Designing a minibinder against sarcosine/dimethylglycine N-methyltransferase

The target is a bacterial sarcosine/dimethylglycine N-methyltransferase.

Target sequence: MDKEYHSGRKTKKSLIYRLNRRTKEAIDSIEKHFSGSPSLILDLGAADGLMPGMIKNMYPSALCIGVESSKELIETNTDRRITLLHGNANNLTMDSNTVDIVLAAAVIEHMPDPEKFLREAKRALKPHGLIILTSPVPFREKAATMVGHLRDEQHCNEIIYLLISF

Starting binder: MPEPRIYLQVEIDGKVINIAVTPAELDALQDPEAEVSVLIDGTDERIGIKRSDIINPDLDRDQ

Predicted complex (target, then binder):
Amino acid sequence: MDKEYHSGRKTKKSLIYRLNRRTKEAIDSIEKHFSGSPSLILDLGAADGLMPGMIKNMYPSALCIGVESSKELIETNTDRRITLLHGNANNLTMDSNTVDIVLAAAVIEHMPDPEKFLREAKRALKPHGLIILTSPVPFREKAATMVGHLRDEQHCNEIIYLLISF
Amino acid sequence: MPEPRIYLQVEIDGKVINIAVTPAELDALQDPEAEVSVLIDGTDERIGIKRSDIINPDLDRDQ
Repeated sequence: MDKEYHSGRKTKKSLIYRLNRRTKEAIDSIEKHFSGSPSLILDLGAADGLMPGMIKNMYPSALCIGVESSKELIETNTDRRITLLHGNANNLTMDSNTVDIVLAAAVIEHMPDPEKFLREAKRALKPHGLIILTSPVPFREKAATMVGHLRDEQHCNEIIYLLISF
Repeated sequence: MPEPRIYLQVEIDGKVINIAVTPAELDALQDPEAEVSVLIDGTDERIGIKRSDIINPDLDRDQ
């Protein structure tokens, strides 16, 4: 029991609810669309690592890597089961065809170059992998066309776009 | 088939060294006490590093 009865409690409860919902939808999408057990899951915009940690609970044998541009957020993470890397999601420093699943929850709507972001995610993804995007708002027309173009151009098995409005 | 690599930088004795790690090596580096043998990028040589040696892989990629 604690003292967050006022606005602090409401804000924390809302953030926890949104996190839990995004994570549940991502897991449901993995279970529905990914064949077998994922070995490497990459979370772009991982913040303090809470979502990758919840993913790790479901897939304990998977390597869960988060990429986050804020060192401050990375430093708040205490979950040693996951890997947080300080980096730029628009220029991933990894080989092509490395990861099974890319998660990007509520990130693409803030990217100054969403096409570069999606091309990097797709490049890092293995041929049978999934990209799971969540957004609290609909893509603008240009972004939706860009997702369709990337599916066609890269022969991607699956890019899953989830609109998760609260 | 060659294993895919993640490319990072480390600082050792004031020098920045480019390294290439496998996903398994990166996972092992989450233990702050572990010393992990990793490839020096562009070479056949390996170097032992700890998690604390890793510097921001994004910051100095243009240098």

All structures and binding outcomes here are computed, not measured.

Q: What happens with P to Y at position 23, in the binder's first helix, plus R to K at loop position 61?

A: The pair is predicted to be severely damaging, so the starting binder remains the current lead. Originally, P23 rests against target L40 and R61 against target T93. The mutant cannot be placed reliably on the target, leaving no contacts to explain the loss.

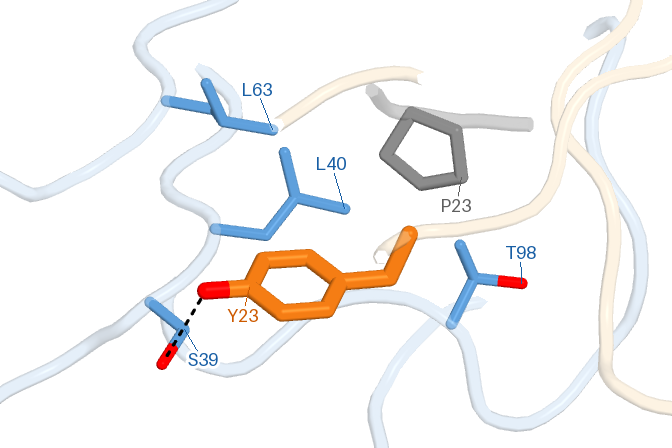
P to Y at position 23 near target S39, L40, L63 and T98, with the old side chain gray, the new one orange and target residues blue. Throughout, dashed lines are the polar contacts of just the one model drawn; the text goes by what most predictions agree on, which may be fewer bonds.

Q: How does D to L at loop position 58 fare?

A: It is predicted to be advantageous and becomes the current lead. D58 has no stable partner, whereas leucine lies against target N77. That added packing may outweigh the contact lost between binder P57 and target H86.

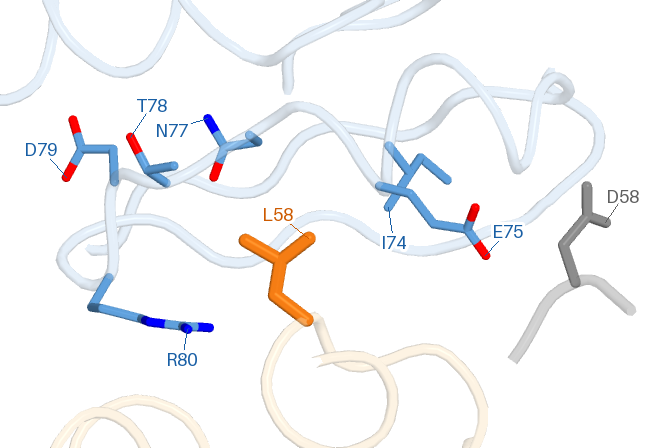
D to L at position 58, with the old binder overlaid on the new pose, near target I74, E75, N77, T78, D79 and R80.

Q: What about Q to F at helix position 30, with N to E at strand position 56?

A: This mutant is predicted to be highly damaging and is dropped. In the current lead, Q30 hydrogen-bonds to target T83 and N56 touches target H86. Phenylalanine's side chain cannot make that bond, but without a trustworthy model of the complex, the cause stays open.

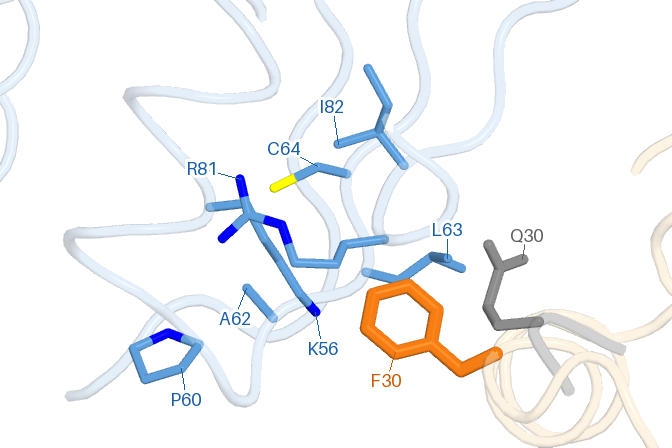
Q to F at position 30, near target K56, P60, A62, L63, C64, R81 and I82.

Q: What does R to K at loop position 51 do?

A: The substitution is predicted to be tolerated, with little change, and is not adopted. Arginine hydrogen-bonds to the backbone of target I82, and lysine reaches that of R80 too. Either long, positive side chain seems able to serve these backbone oxygens.

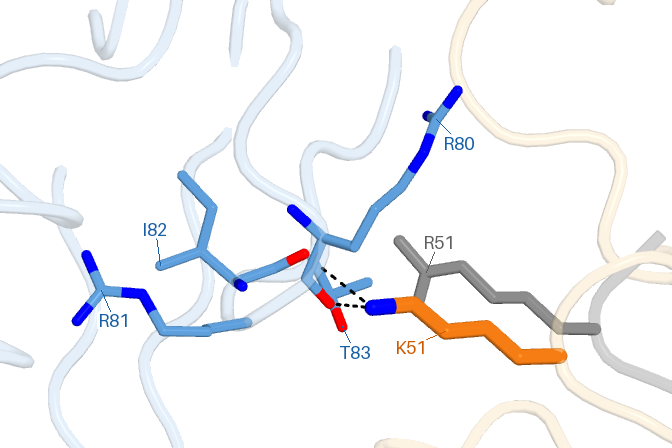
R to K at position 51, beside target R80, R81, I82 and T83.

Q: What follows from N to G at strand position 56 and L to N at loop position 58?

A: Together they are predicted to be advantageous, and both carry forward. Position 56 gives up target H86, and position 58 trades target N77 for a graze of T93. Between them, binder P57 now settles against target L85, H86 and T93. The benefit may come from reseating this segment, though neither substitution can be credited alone.

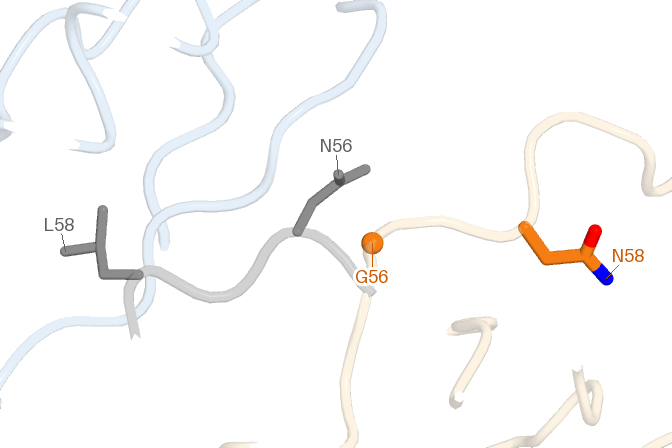
L to N at position 58 and N to G at position 56, with the old binder overlaid on the new pose.

Q: How do L to K at position 8, in the first strand, and R to H at loop position 51 fare?

A: They are predicted to be very damaging, and the current lead stands. L8 normally meets target L85, while R51 bonds to the backbone of target R80 and I82. Burying a charge against leucine or shortening the reach at position 51 could hurt, but the mutant has no dependable pose to confirm either.

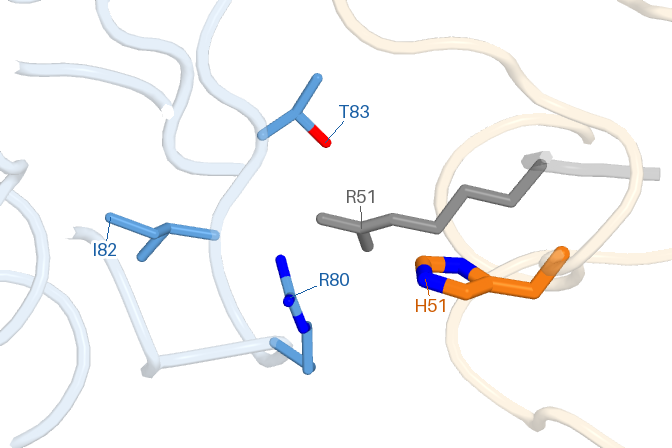
R to H at position 51, near target R80, I82 and T83.

Q: What if R to K at position 51 comes with P to A at strand position 57?

A: This combination is predicted to be advantageous and takes over as the current lead. K51 keeps the backbone bonds to target R80 and I82 and adds packing against T83. Position 57 exchanges its packing on target L85, H86, G87 and T93 for a backbone-to-backbone hydrogen bond with H86. Alanine has the backbone NH that proline lacks. Since lysine alone changed little earlier, alanine is the likelier contributor, though it is not tested separately.

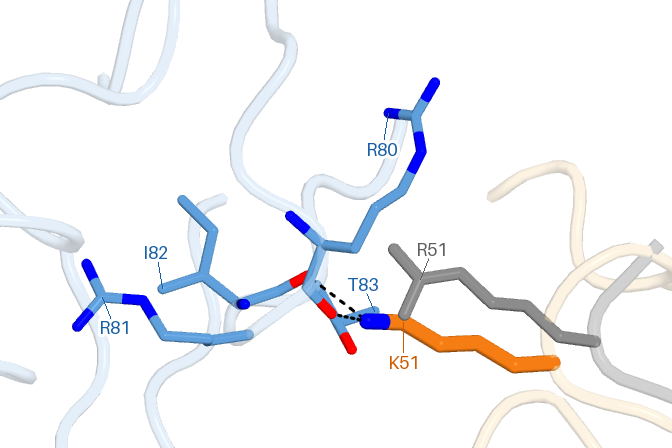
R to K at position 51, with target R80, R81, I82 and T83.

Q: What is the effect of G to F at strand position 56?

A: It is predicted to be strongly damaging, so glycine stays. The ring finds target I74 and L84, where glycine only brushes L85 and H86, but binder A57 loses its backbone bond to H86. The added bulk probably pushes the strand out of position.

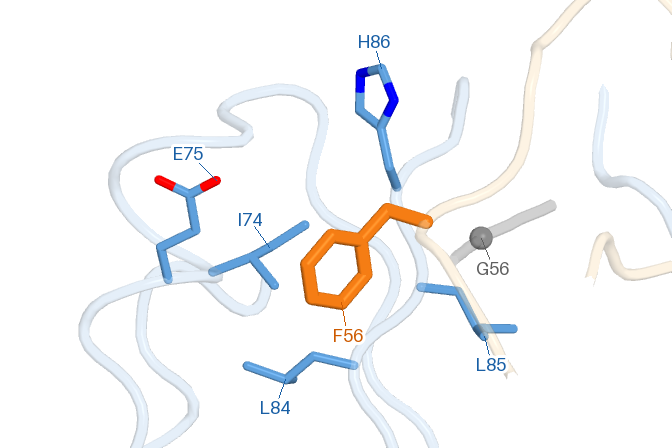
G to F at position 56, among target I74, E75, L84, L85 and H86.

Q: And A to K at loop position 34?

A: Lysine is predicted to be tolerated but neutral, and A34 remains. Neither residue makes lasting contact with the target, which likely explains the indifference.

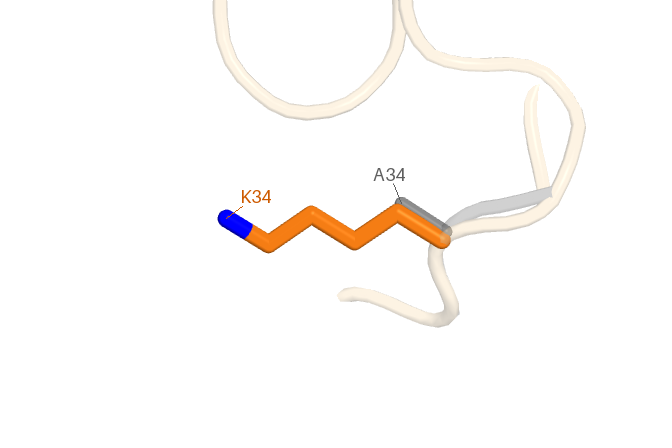
A to K at position 34, with no target residue near enough to draw.

Q: What comes of Y to T at strand position 7, plus K to R at loop position 51?

A: The mutant is predicted to be severely damaging and is discarded. Threonine retains backbone pairing and packing with target T93, but loses tyrosine's packing on M94 and D95 and its hydrogen bond to D95. R51 bonds to the backbone of target L84 instead of R80 and I82, and binder A57 replaces L8 against target L85. Losing the aromatic ring is the likelier cause, since arginine served in earlier leads.

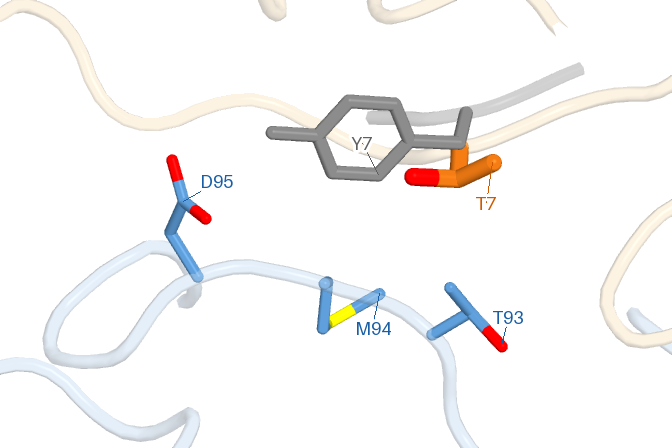
Y to T at position 7, beside target T93, M94 and D95.

Q: How does N to S at loop position 58 turn out?

A: Serine is predicted to be damaging, so asparagine is kept. N58 only skims target T93, while S58 packs against it and gains a hydrogen bond involving the backbone. These contacts do not explain the decline.

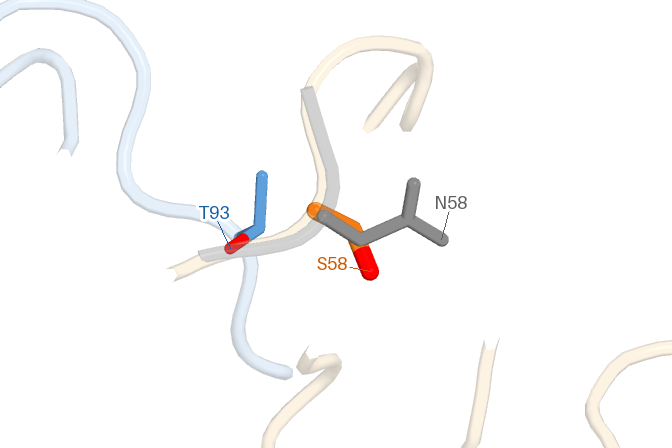
N to S at position 58, next to target T93.

Q: What about I to W at strand position 6, with D to V at helix position 27?

A: This pair is predicted to be highly damaging and is not kept. I6 touches target M94 and T98, whereas tryptophan spreads across L40, L42, I65, L85 and M94. Valine firms up a faint contact with target L63, but binder Y7 loses target M94. Tryptophan may be too large for this hydrophobic patch without disturbing its neighbour, although valine could share the blame.

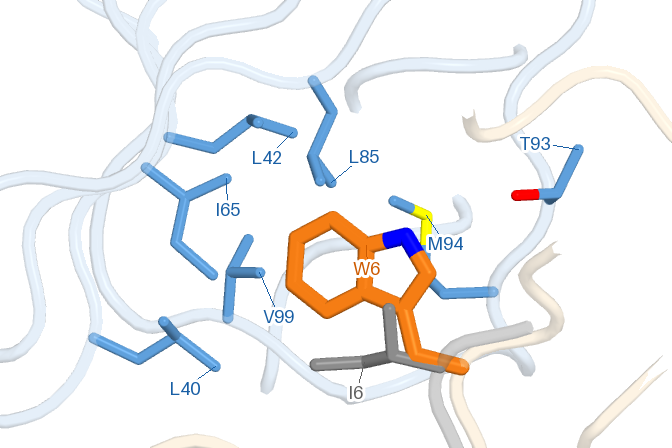
I to W at position 6, among target L40, L42, I65, L85, T93, M94 and V99.

Q: What does D to E at loop position 62 do?

A: It is predicted to be tolerated, leaving the current lead in place. Aspartate hydrogen-bonds to target N88 and N91, while the longer glutamate just grazes N91. With so little change in outcome, those bonds may contribute little.

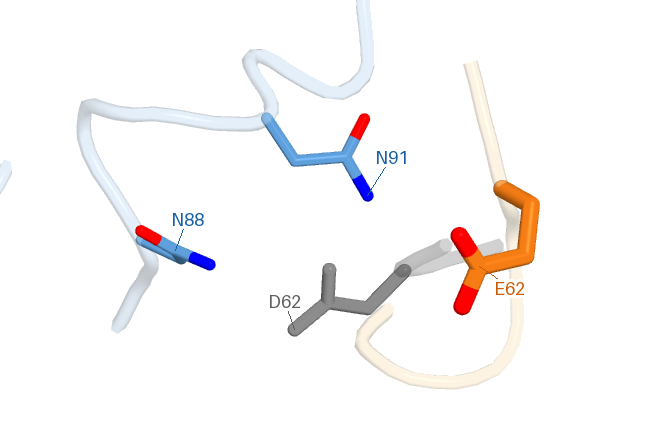
D to E at position 62, near target N88 and N91.

Q: What happens with R to N at loop position 5?

A: The substitution is predicted to be tolerated, without gain, and R5 stays. Both residues make the same backbone hydrogen bonds with target D95, so the side chain seems secondary.

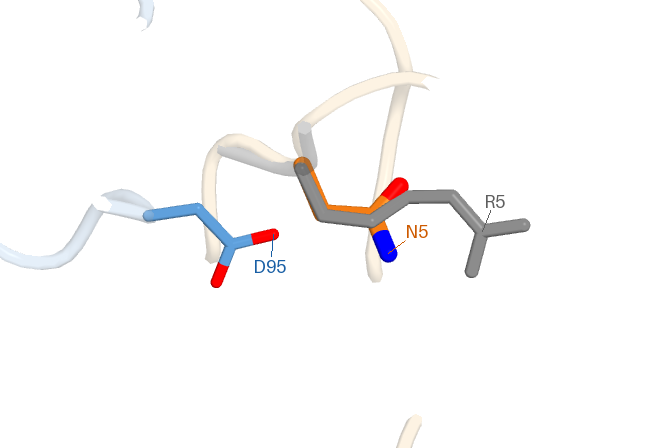
R to N at position 5, beside target D95.

Q: How about N to Q at loop position 58?

A: Glutamine is predicted to be tolerated, performing much like asparagine, and is not adopted. Both amides make only glancing contact with target T93.

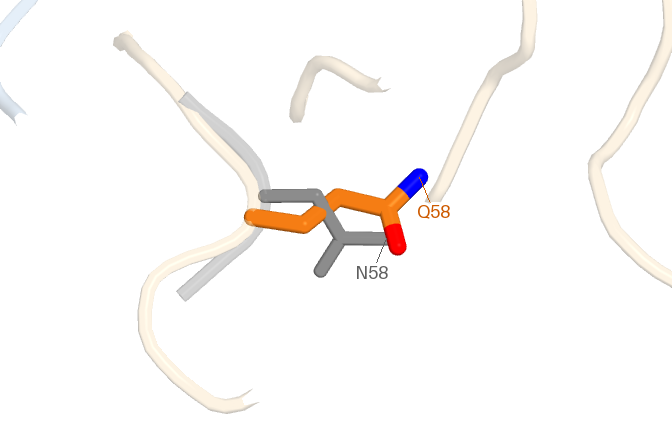
N to Q at position 58, with no target residue near enough to draw.

Q: What results from P to Q at helix position 23 and A to F at strand position 57?

A: The mutant is predicted to be tolerated, about level with the current lead, which stands. Q23 still touches target L40 and adds a bond to the backbone of S39. F57 preserves the backbone bond to target H86 and nestles against V67, L85, G87 and M94. Binder N58 and L59 gain contacts with target T93 and N88 respectively, but binder L8 loses target L85. The gains and the loss may cancel.

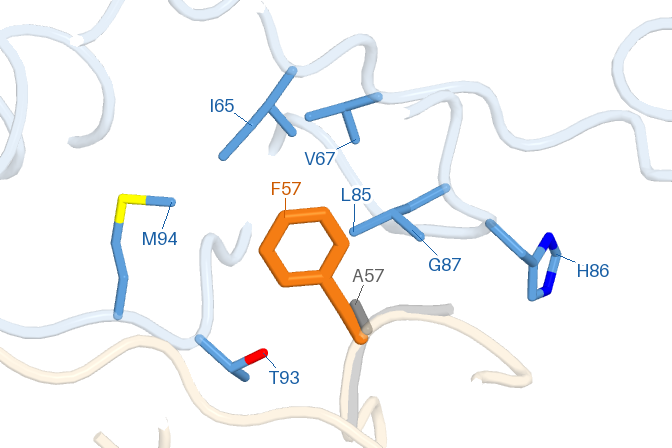
A to F at position 57, among target I65, V67, L85, H86, G87, T93 and M94.

The best design overall carries R to K at position 51, N to G at 56, P to A at 57 and D to N at 58. Together these are predicted to be strongly advantageous over the start.

Final binder: MPEPRIYLQVEIDGKVINIAVTPAELDALQDPEAEVSVLIDGTDERIGIKKSDIIGANLDRDQ

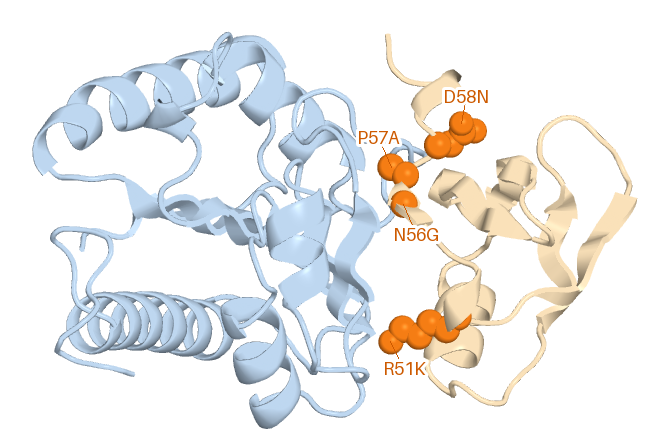
The final complex, with the target pale blue, the binder pale orange and side chains that differ from the start as orange spheres.

The predictions favor a binder that pairs with this target's backbone: binder positions 5 and 7 with target D95 and T93, and position 57 with target H86. Position 5 accepts arginine or asparagine, while position 7 appears to need tyrosine's ring and hydroxyl. Alanine and phenylalanine both preserve the bond at 57, with glycine preferred at 56. Lysine at 51 suits the target backbone at R80 and I82. Moderately sized hydrophobic residues at binder positions 6, 8 and 26 cover target M94, L85, L63 and I65, and binder Q30 offers a polar partner to target T83.

The predictions disfavor bulk at position 56 and serine at 58. Paired substitutions also cast doubt on large aromatics at 6, 23 and 30, and on a charge at 8. Extra contacts alone are a poor guide, especially when they cost a backbone bond or disturb binder Y7.